# Tuning a nanobody against a Bacteroidota peptidylprolyl isomerase

The surface that this nanobody covered on a Bacteroidota peptidylprolyl isomerase comprised a largely hydrophobic pocket, several loops carrying acidic residues and a neighbouring helix.

Target sequence: MIPLTDENLVEELTKYGNENRETLVVMKTPKGVMTIQLYENTPLHRANFIRLIKNGFYNGTEFYRVINHFMIQGGDSDGFERQYVKQKMGTYTLPAEFRKENIHKKGALSMAREYENNPEKRSVAFEFFIIQGTRYTAGELLGAEQQYHLFISPVHQEIYKTQGGTPHLDGQHTVFGQVIEGLEVIDSLAAVTVDEGNWPIEKMSIDLEIRD

Starting nanobody sequence: QVQLVESGGGVVQPGRSLRLSCAASGSTFSITKTGWYRQAPGKQRELVASIRVYSDTTNYADSVKGRFTISRDNSKNTMYLQMNSLKPEDTAVYYCYADVFSTRNLRDPSRTIYWGQGTQVTVSS

Backbone model:
């Protein structure tokens, strides 16, 4: 296993993804278990996530930023041993894999990114978020389209009205998966007590594993 | 954006103490965790100590537990690393860092780490 860099990640993750075809993962948290399906149309993000899971990277990490009615963000920890695992995985960012069909509906798995000095909207290597969101009215969706210069198809408008989500993130972050079981766990996690920086007072640990 | 400036490094004998300071300026309200990394010649940068801004929860590398203490002075936007009982293996460039989450437009799921330029600590007889 070699550390990834911005120079080698596309070749290495393409190869890894071809050799590791899994699309179903299980996330265990103090509030319950979620089953997540990873999208094949985001092959670099899928391969990266699978690579990190199989190397034990995420186990013992936590949701360090939780904002009720918006999202839960995690995939990092403070521990000294995490530092060594990060070094073994590499120092890199991922090219954006925006897909019109992959929207930030409730349960969407999406990647964090830097907003400054990142015109290509590349994802960070490790840290992700899961959308809780809110349901939208037709008027709120029209407002979002105008404010963020979006077109939201009728099919996607129906999803945002019924399931909810966060449409302003579409085209801004790579959505690479979807919670398909345990959607209610998102609400339980989003509702925990947080400090002034939105970090949960009680640790909301993450353990991830591949589902056969 | 956030700017970090370290000070307090120097050359000391083993067993002595130093206190490093890290002054933060700019959009400091968005800092949620801050701390110190160090890098010895020919080695990778390693975490030494961290402190969460709003809970004051601290974390230390095993090699420095009991000898180093991280602290903050909110009124000055300054973080400190008190380094006692220094050993030659503590010789390194020490970097402060800050984890920042954007509050621009309320809800941007970002992660940015800012680094200082580093301060040299040399422990030798």
């Amino acid at each position: 296993m070699i550390p990834l860099t911005d120079e080698n990640l596309v070749e290495e993750l393409t190869k890894y993804g071809n050799e590791n075809r899994e699309t179903l993962v299980v996330m265990k948290t103090p509030k319950g278990v979620m089953t997540i399906q990873l999208y094949e149309n985001t092959p670099l993000h899928r391969a990266n996530f699978i690579r990190l899971i199989k190397n034990g990277f995420y186990n013992g990490t936590e949701f360090y930023r939780v904002i009720n009615h918006f999202m839960i963000q995690g995939g990092d920890s403070d521990g000294f041993e995490r530092q060594y695992v990060k070094q073994k995985m590499g120092t890199y960012t991922l090219p954006a894999e925006f897909r019109k069909e992959n929207i930030h509906k409730k349960g969407a798995l999406s990647m964090a990114r830097e907003y400054e000095n990142n015109p290509e909207k590349r994802s960070v290597a490790f840290e992700f978020f899961i959308i809780q969101g809110t349901r939208y009215t037709a008027g709120e969706l029209l407002g979002a389209e105008q404010q963020y210069h979006l077109f939201i198809s009728p099919v996607h408008q129906e999803i945002y009205k019924t399931q909810g989500g966060t449409p302003h993130l579409d085209g801004q972050h790579t959505v690479f998966g979807q919670v398909i079981e345990g959607l209610e766990v998102i609400d339980s996690l989003a509702a925990v007590t947080v400090d002034e920086g939105n970090w949960p007072i009680e640790k909301m640990s993450i353990d991830l594993e591949i589902r056969d | 954006q956030v700017q970090l400036v370290e000070s307090g490094g120097g050359v000391v004998q083993p067993g002595r103490s130093l206190r490093l300071s890290c002054a933060a300026s700019g959009s400091t309200f968005s800092i949620t965790k801050t701390g110190w990394y160090r890098q010895a010649p020919g080695k990778q940068r390693e975490l030494v100590a961290s402190i969460r801004v709003y809970s004051d929860t601290t974390n230390y590398a095993d090699s420095v537990k009991g000898r180093f203490t991280i602290s903050r002075d909110n009124s000055k936007n300054t973080m400190y690393l008190q380094m006692n009982s220094l050993k030659p293996e503590d010789t390194a460039v020490y970097y402060c860092y800050a984890d920042v989450f954007s509050t621009r437009n309320l809800r941007d799921p970002s992660r940015t780490i800012y680094w200082g330029q580093g301060t040299q600590v040399t422990v030798s007889s």

Residues are numbered sequentially along each chain, not by an antibody scheme. The binder's CDR3 reached into the pocket, formed by target F70, F129, L169 and H173. CDR1 and CDR2 met the target loops around D78 and D195, while the framework lay against the helix bearing target F80, Q83 and Q87. All structures and outcomes here were computed, and experiments might show something different.

## 1. R107L

Binder R107 lay against target F70 and hydrogen-bonded through its backbone to target H168. With leucine substituted, the mutant came out level with the starting design in the prediction and was not kept. Leucine preserved both contacts, suggesting that neither needed a positive charge.

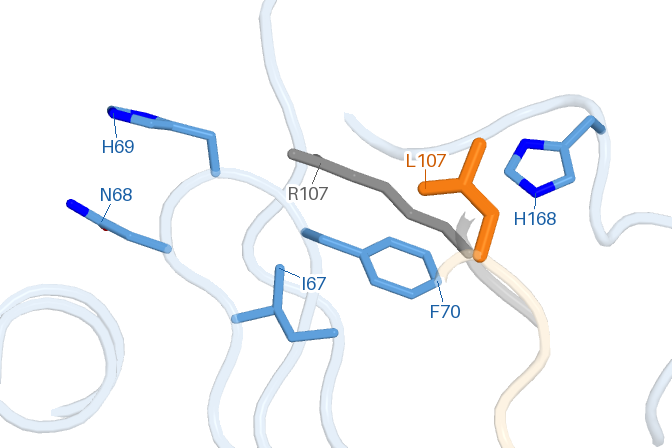
R107L near target F70 and H168, with the old side chain gray, the new one orange and target residues blue. Dashes in these pictures mark polar contacts in a single prediction; the description keeps to bonds found in a majority of the models.

## 2. R111K

Binder R111 formed salt bridges with target D76 and E127 and a backbone hydrogen bond with target R113. Lysine made no appreciable difference to the prediction, so arginine stayed. The same bonds persisted, presumably because lysine is also long and positively charged.

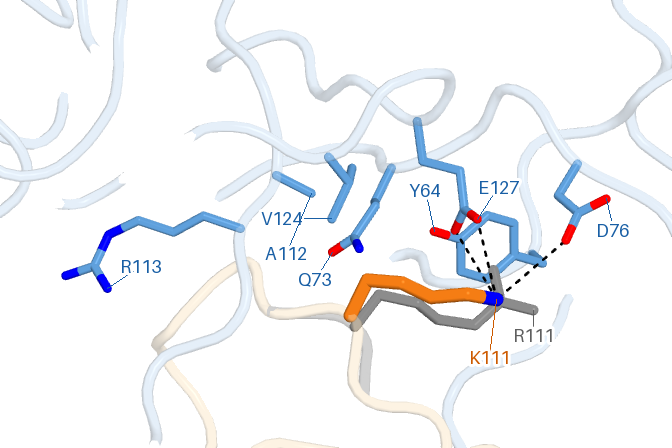
R111K beside target D76, R113 and E127.

## 3. Y54H+S55D

Binder Y54 rested on target D195, E196 and G197, while binder S55 only grazed D195. This mutant came out far behind the starting design in the prediction. It could not be placed reliably on the target. An added carboxylate may have been repelled by the acidic loop, but neither substitution was tested alone.

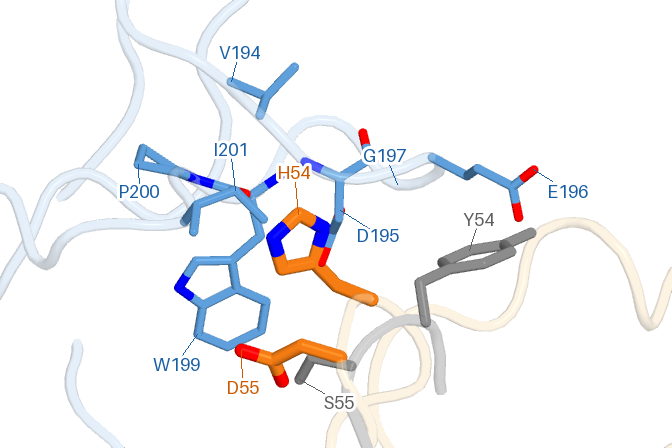
Y54H+S55D laid onto the earlier design's pose, near target D195, E196, G197 and W199.

## 4. Y54H+P109E

Histidine again replaced binder Y54 on the target's D195 loop, and glutamate replaced binder P109, which touched target F70, F129, L169 and H173. The prediction put the pair far behind, with no dependable binding arrangement. Burying a charge in the pocket was a plausible cost, although histidine may have contributed.

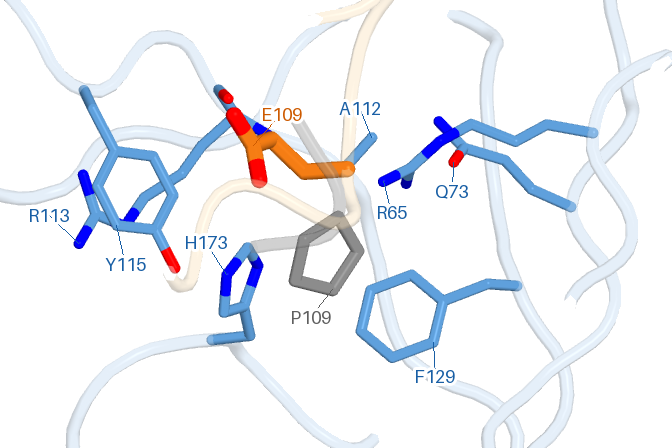
P109E among target R65, Q73, F129 and H173.

## 5. R107W+T112Y

Binder R107 contacted target F70 and H168, and binder T112 scarcely reached target E114. With both made aromatic, the mutant came out behind in the prediction. Tryptophan kept the old contacts and added target I67, while tyrosine lay against target E114 and hydrogen-bonded to the backbone of target Y115 and E116. These added contacts did not explain the setback.

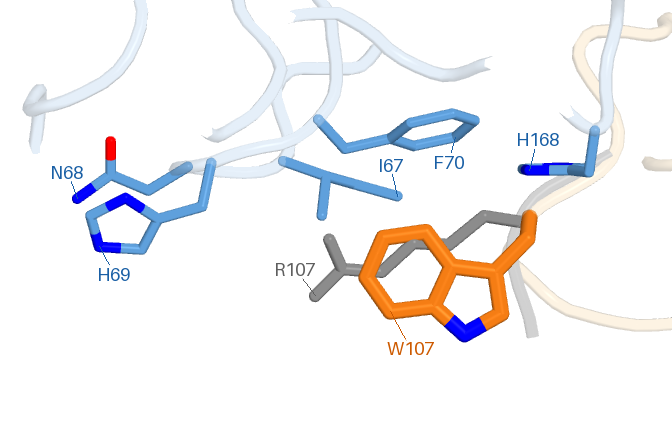
R107W beside target I67, F70 and H168.

## 6. Y54I+F101Y

Binder Y54 covered the target's D195 loop, and binder F101 leaned on target Y64 and R65. Together, these substitutions fell far behind in the prediction. The binder's position became uncertain, so the loss of one ring could not be weighed against the addition of a hydroxyl to the other.

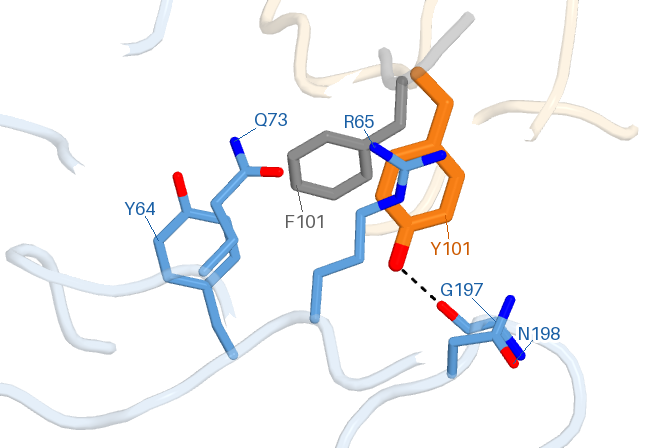
F101Y beside target Y64 and R65.

## 7. Y54E+S110Y

Binder Y54 adjoined target D195 and E196, while binder S110 touched target Y115 and bonded through its backbone to target Q73. In the prediction, the mutant came out far behind. No convincing complex emerged. Charge repulsion at binder position 54 and crowding at 110 were both possible causes.

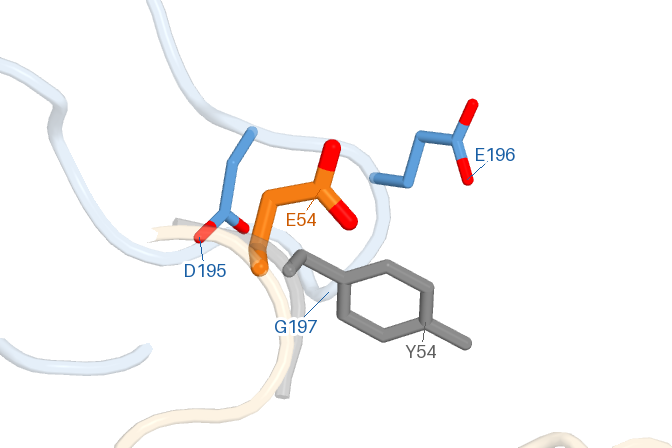
Y54E beside target D195, E196 and G197.

## 8. Y54N

Here binder Y54, which spanned target D195, E196 and G197, was changed alone. Asparagine came out behind in the prediction, leaving the starting sequence as the best design so far. It reached the two acids but lost G197, suggesting that tyrosine's broad ring covered this loop better.

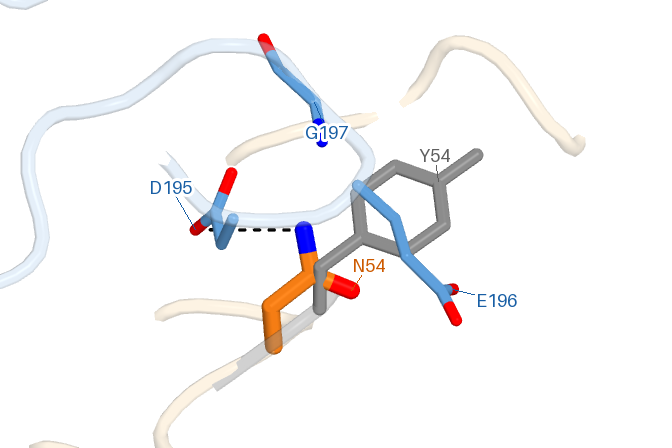
Y54N against target D195, E196 and G197.

## 9. P109V

Binder P109 sat among target F70, F129, L169 and H173. The valine mutant came out ahead in the prediction and became the best design so far.

Valine gave up target H173, kept the other pocket contacts and added target M71 and Q73. Its backbone hydrogen-bonded to target Y115, and binder R107 gained further contact with target H168. Unlike proline, valine has a backbone NH and no constraining ring, so it may have improved hydrogen bonding while remaining suitably nonpolar.

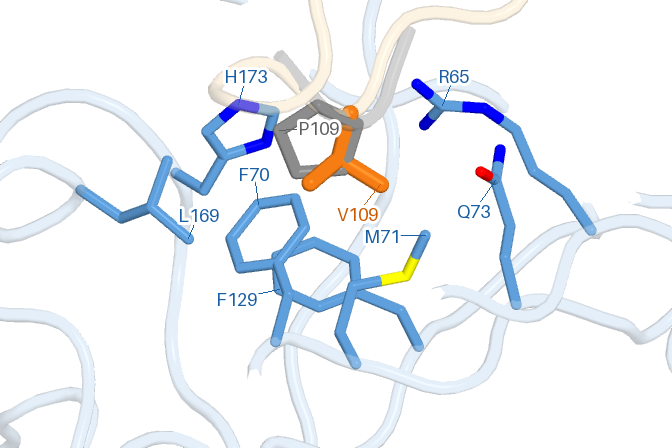
P109V among target F70, M71, Q73, F129 and L169.

## 10. N59D+D108T

In the design now carrying V109, binder N59 touched target F80. Binder D108 lay against target Y115 and bonded through its backbone to target R65. The double substitution came out behind that design in the prediction. These contacts survived, but binder Y114 lost a hydrogen bond to target E116. Which substitution was responsible remained unclear.

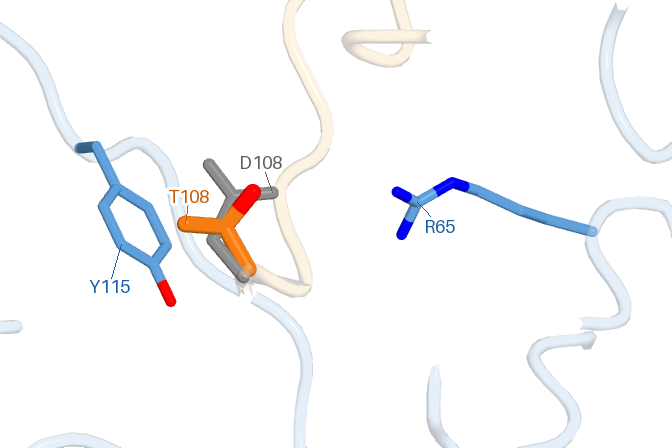
D108T beside target R65 and Y115.

## 11. T32S+D108A

Binder T32 just brushed target G197, and binder D108 contacted target R65 and Y115. The mutant finished about even with the best design so far in the prediction and was not adopted. Serine only skimmed target W199, while alanine kept both of aspartate's contacts, suggesting that the carboxylate was dispensable.

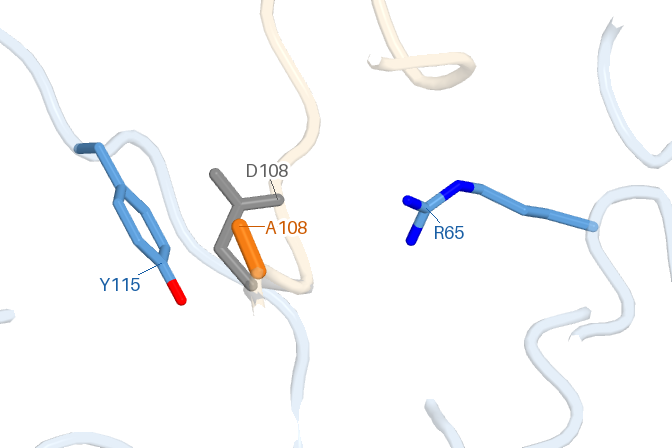
D108A beside target R65 and Y115.

## 12. D108Y

Binder D108, next to target R65 and Y115, was now replaced alone. Tyrosine came out behind in the prediction. It still touched target Y115, but the backbone bond to target R65 disappeared, as did the one from binder V109 to target Y115. The bulky ring probably displaced the binder loop in a way that alanine had not.

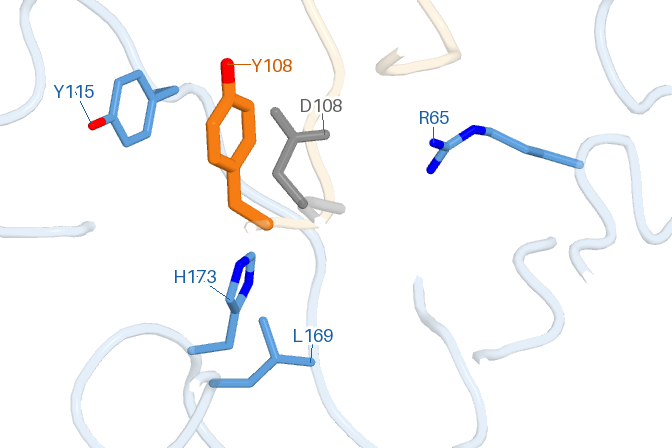
D108Y near target R65, Y115, L169 and H173.

## 13. V109Q

Binder V109 nestled against target F70, M71, Q73, F129 and L169. Glutamine left the mutant far behind in the prediction. It stayed in the pocket and hydrogen-bonded to target R65 and Q73, but binder S110 lost its backbone bond to target Q73. The new bonds apparently did not repay the cost of burying a longer, polar side chain.

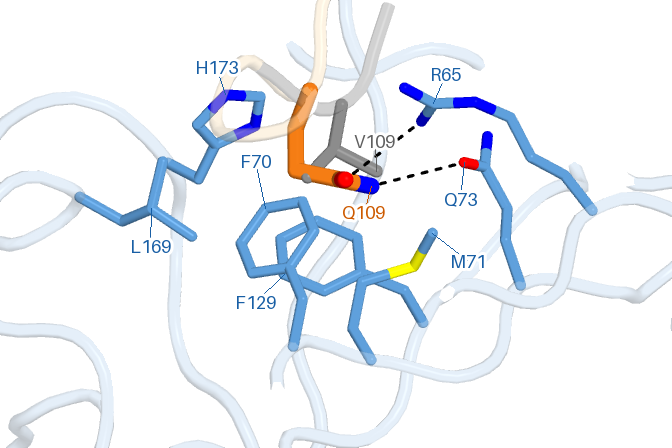
V109Q among target R65, F70, Q73 and F129.

## 14. D99R+R111Y

Binder D99 lay close to target D78, another negative charge. Binder R111 at this stage formed salt bridges with target D78 and E127. The pair came out ahead in the prediction and joined V109 in the best design so far.

Binder R99 took over both salt bridges. Binder Y111 kept the backbone bond to target R113, hydrogen-bonded to target S77 and rested on target V124 and E127. The likely benefit was that attraction replaced repulsion while the ring added packing, although neither substitution could be credited separately.

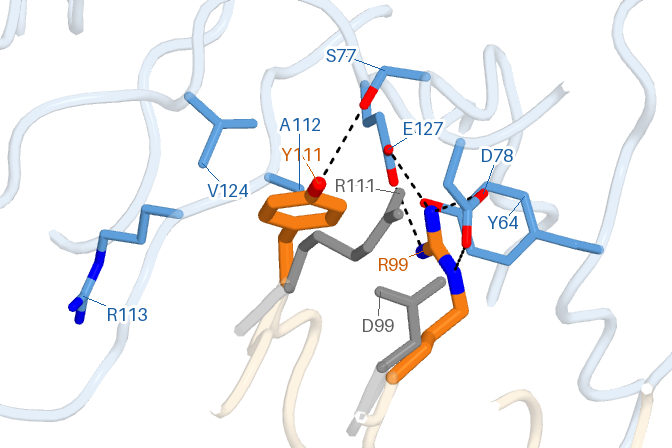
D99R+R111Y near target S77, D78, V124 and E127.

## 15. R52Y

Binder R52 formed a salt bridge with target D195 and lay against target W199. Compared with the updated design, the tyrosine mutant came out far behind in the prediction. It still touched W199 but offered D195 only a neutral hydrogen bond, and binder K33 lost contact with target W199. The positive charge therefore seemed important.

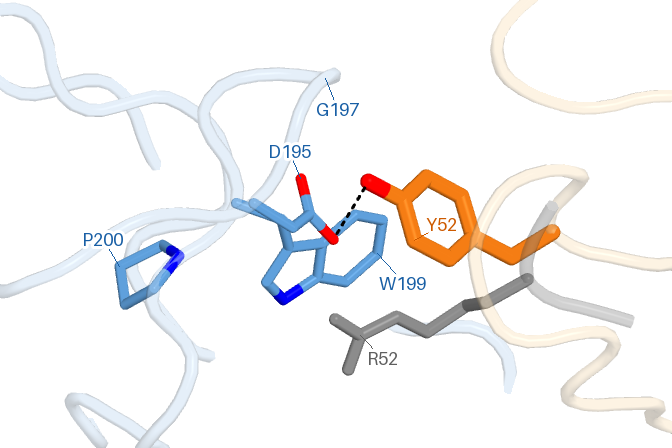
R52Y beside target D195 and W199.

## 16. R99H+V109E

Binder R99 paired with target D78 and E127, and binder V109 occupied the pocket. The prediction placed this mutant far behind. Histidine made only marginal contacts, and glutamate packed against just target F129 and H173. Lost salt bridges and a buried charge could each have contributed.

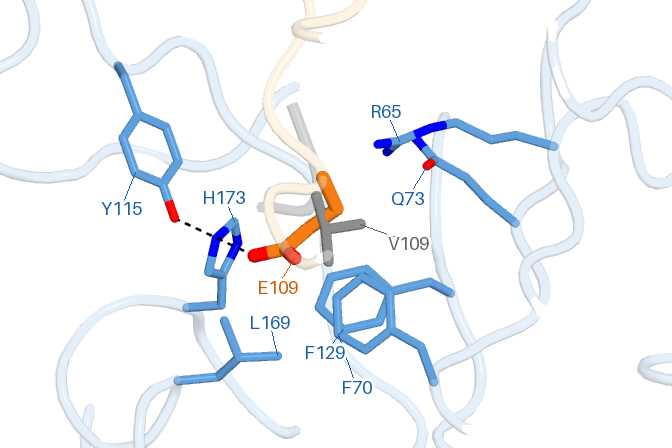
V109E among target F70, Q73, F129 and H173.

## 17. R52D+V109F

Binder R52 engaged target D195 and W199, while binder V109 touched the pocket walls. This combination came out far behind in the prediction, with no trustworthy placement on the target. Aspartate may have repelled target D195, and phenylalanine may have overfilled the pocket.

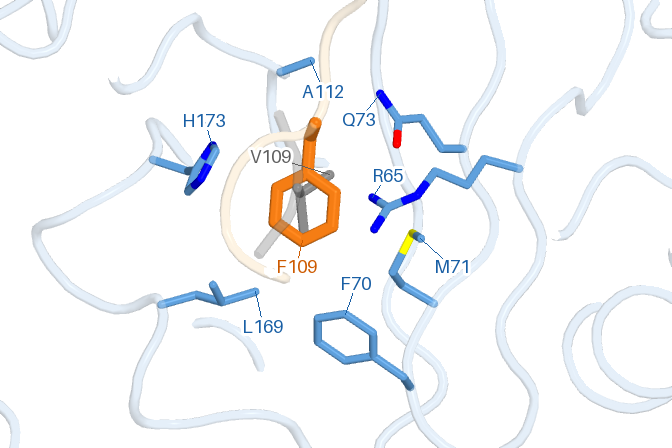
V109F among target F70, M71, L169 and H173.

## 18. L106Y+V109N

Binder L106 touched target I67, and binder V109 contacted target F70, M71, Q73, F129 and L169. The mutant came out behind the best design so far in the prediction. Tyrosine added contact with target F70, while asparagine lost target Q73 and L169. A polar amide probably suited the pocket poorly, though its effect was not isolated.

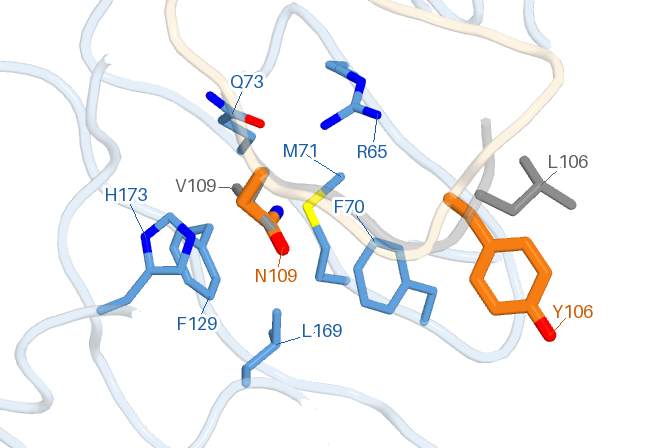
L106Y+V109N near target F70, M71, F129 and L169.

## The resulting design

The best design overall was D99R+P109V+R111Y, from mutant 14. It came out far ahead of the starting nanobody in the prediction, with a confidently modelled interface.

Final sequence: QVQLVESGGGVVQPGRSLRLSCAASGSTFSITKTGWYRQAPGKQRELVASIRVYSDTTNYADSVKGRFTISRDNSKNTMYLQMNSLKPEDTAVYYCYARVFSTRNLRDVSYTIYWGQGTQVTVSS

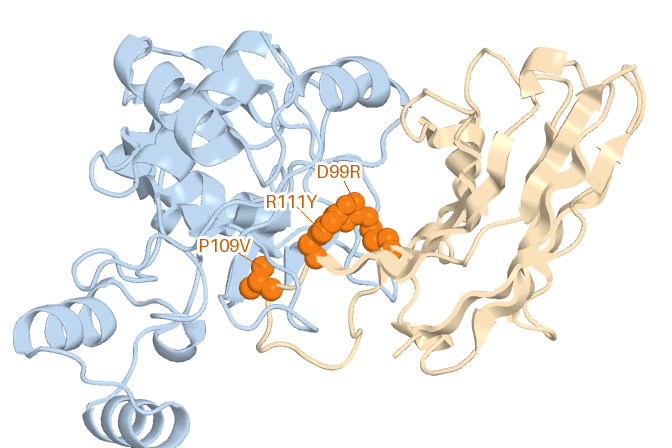
The whole final complex, with the target pale blue, the binder pale orange and the side chains that differ from the start as orange spheres.

## What this target wants from a binder

The predictions favored a compact, nonpolar side chain at binder position 109, in the pocket around target F70 and F129. Valine did best among those tried, and every mutant with a polar, charged or aromatic residue there fell behind, though most carried a second substitution.

Around the pocket, they favored positive charges facing the target's acids: binder R52 against target D195, and binder R99, introduced together with Y111, against target D78 and E127. Tyrosine was preferred at binder position 54, over the target's D195 loop. Binder positions 107 and 108 tolerated leucine and alanine respectively, with their backbone hydrogen bonds intact.

The predictions argued against acidic side chains near the acidic loops, removal of the charge at binder position 52 and a bulky ring at 108. Extra contacts alone did not ensure better predicted binding.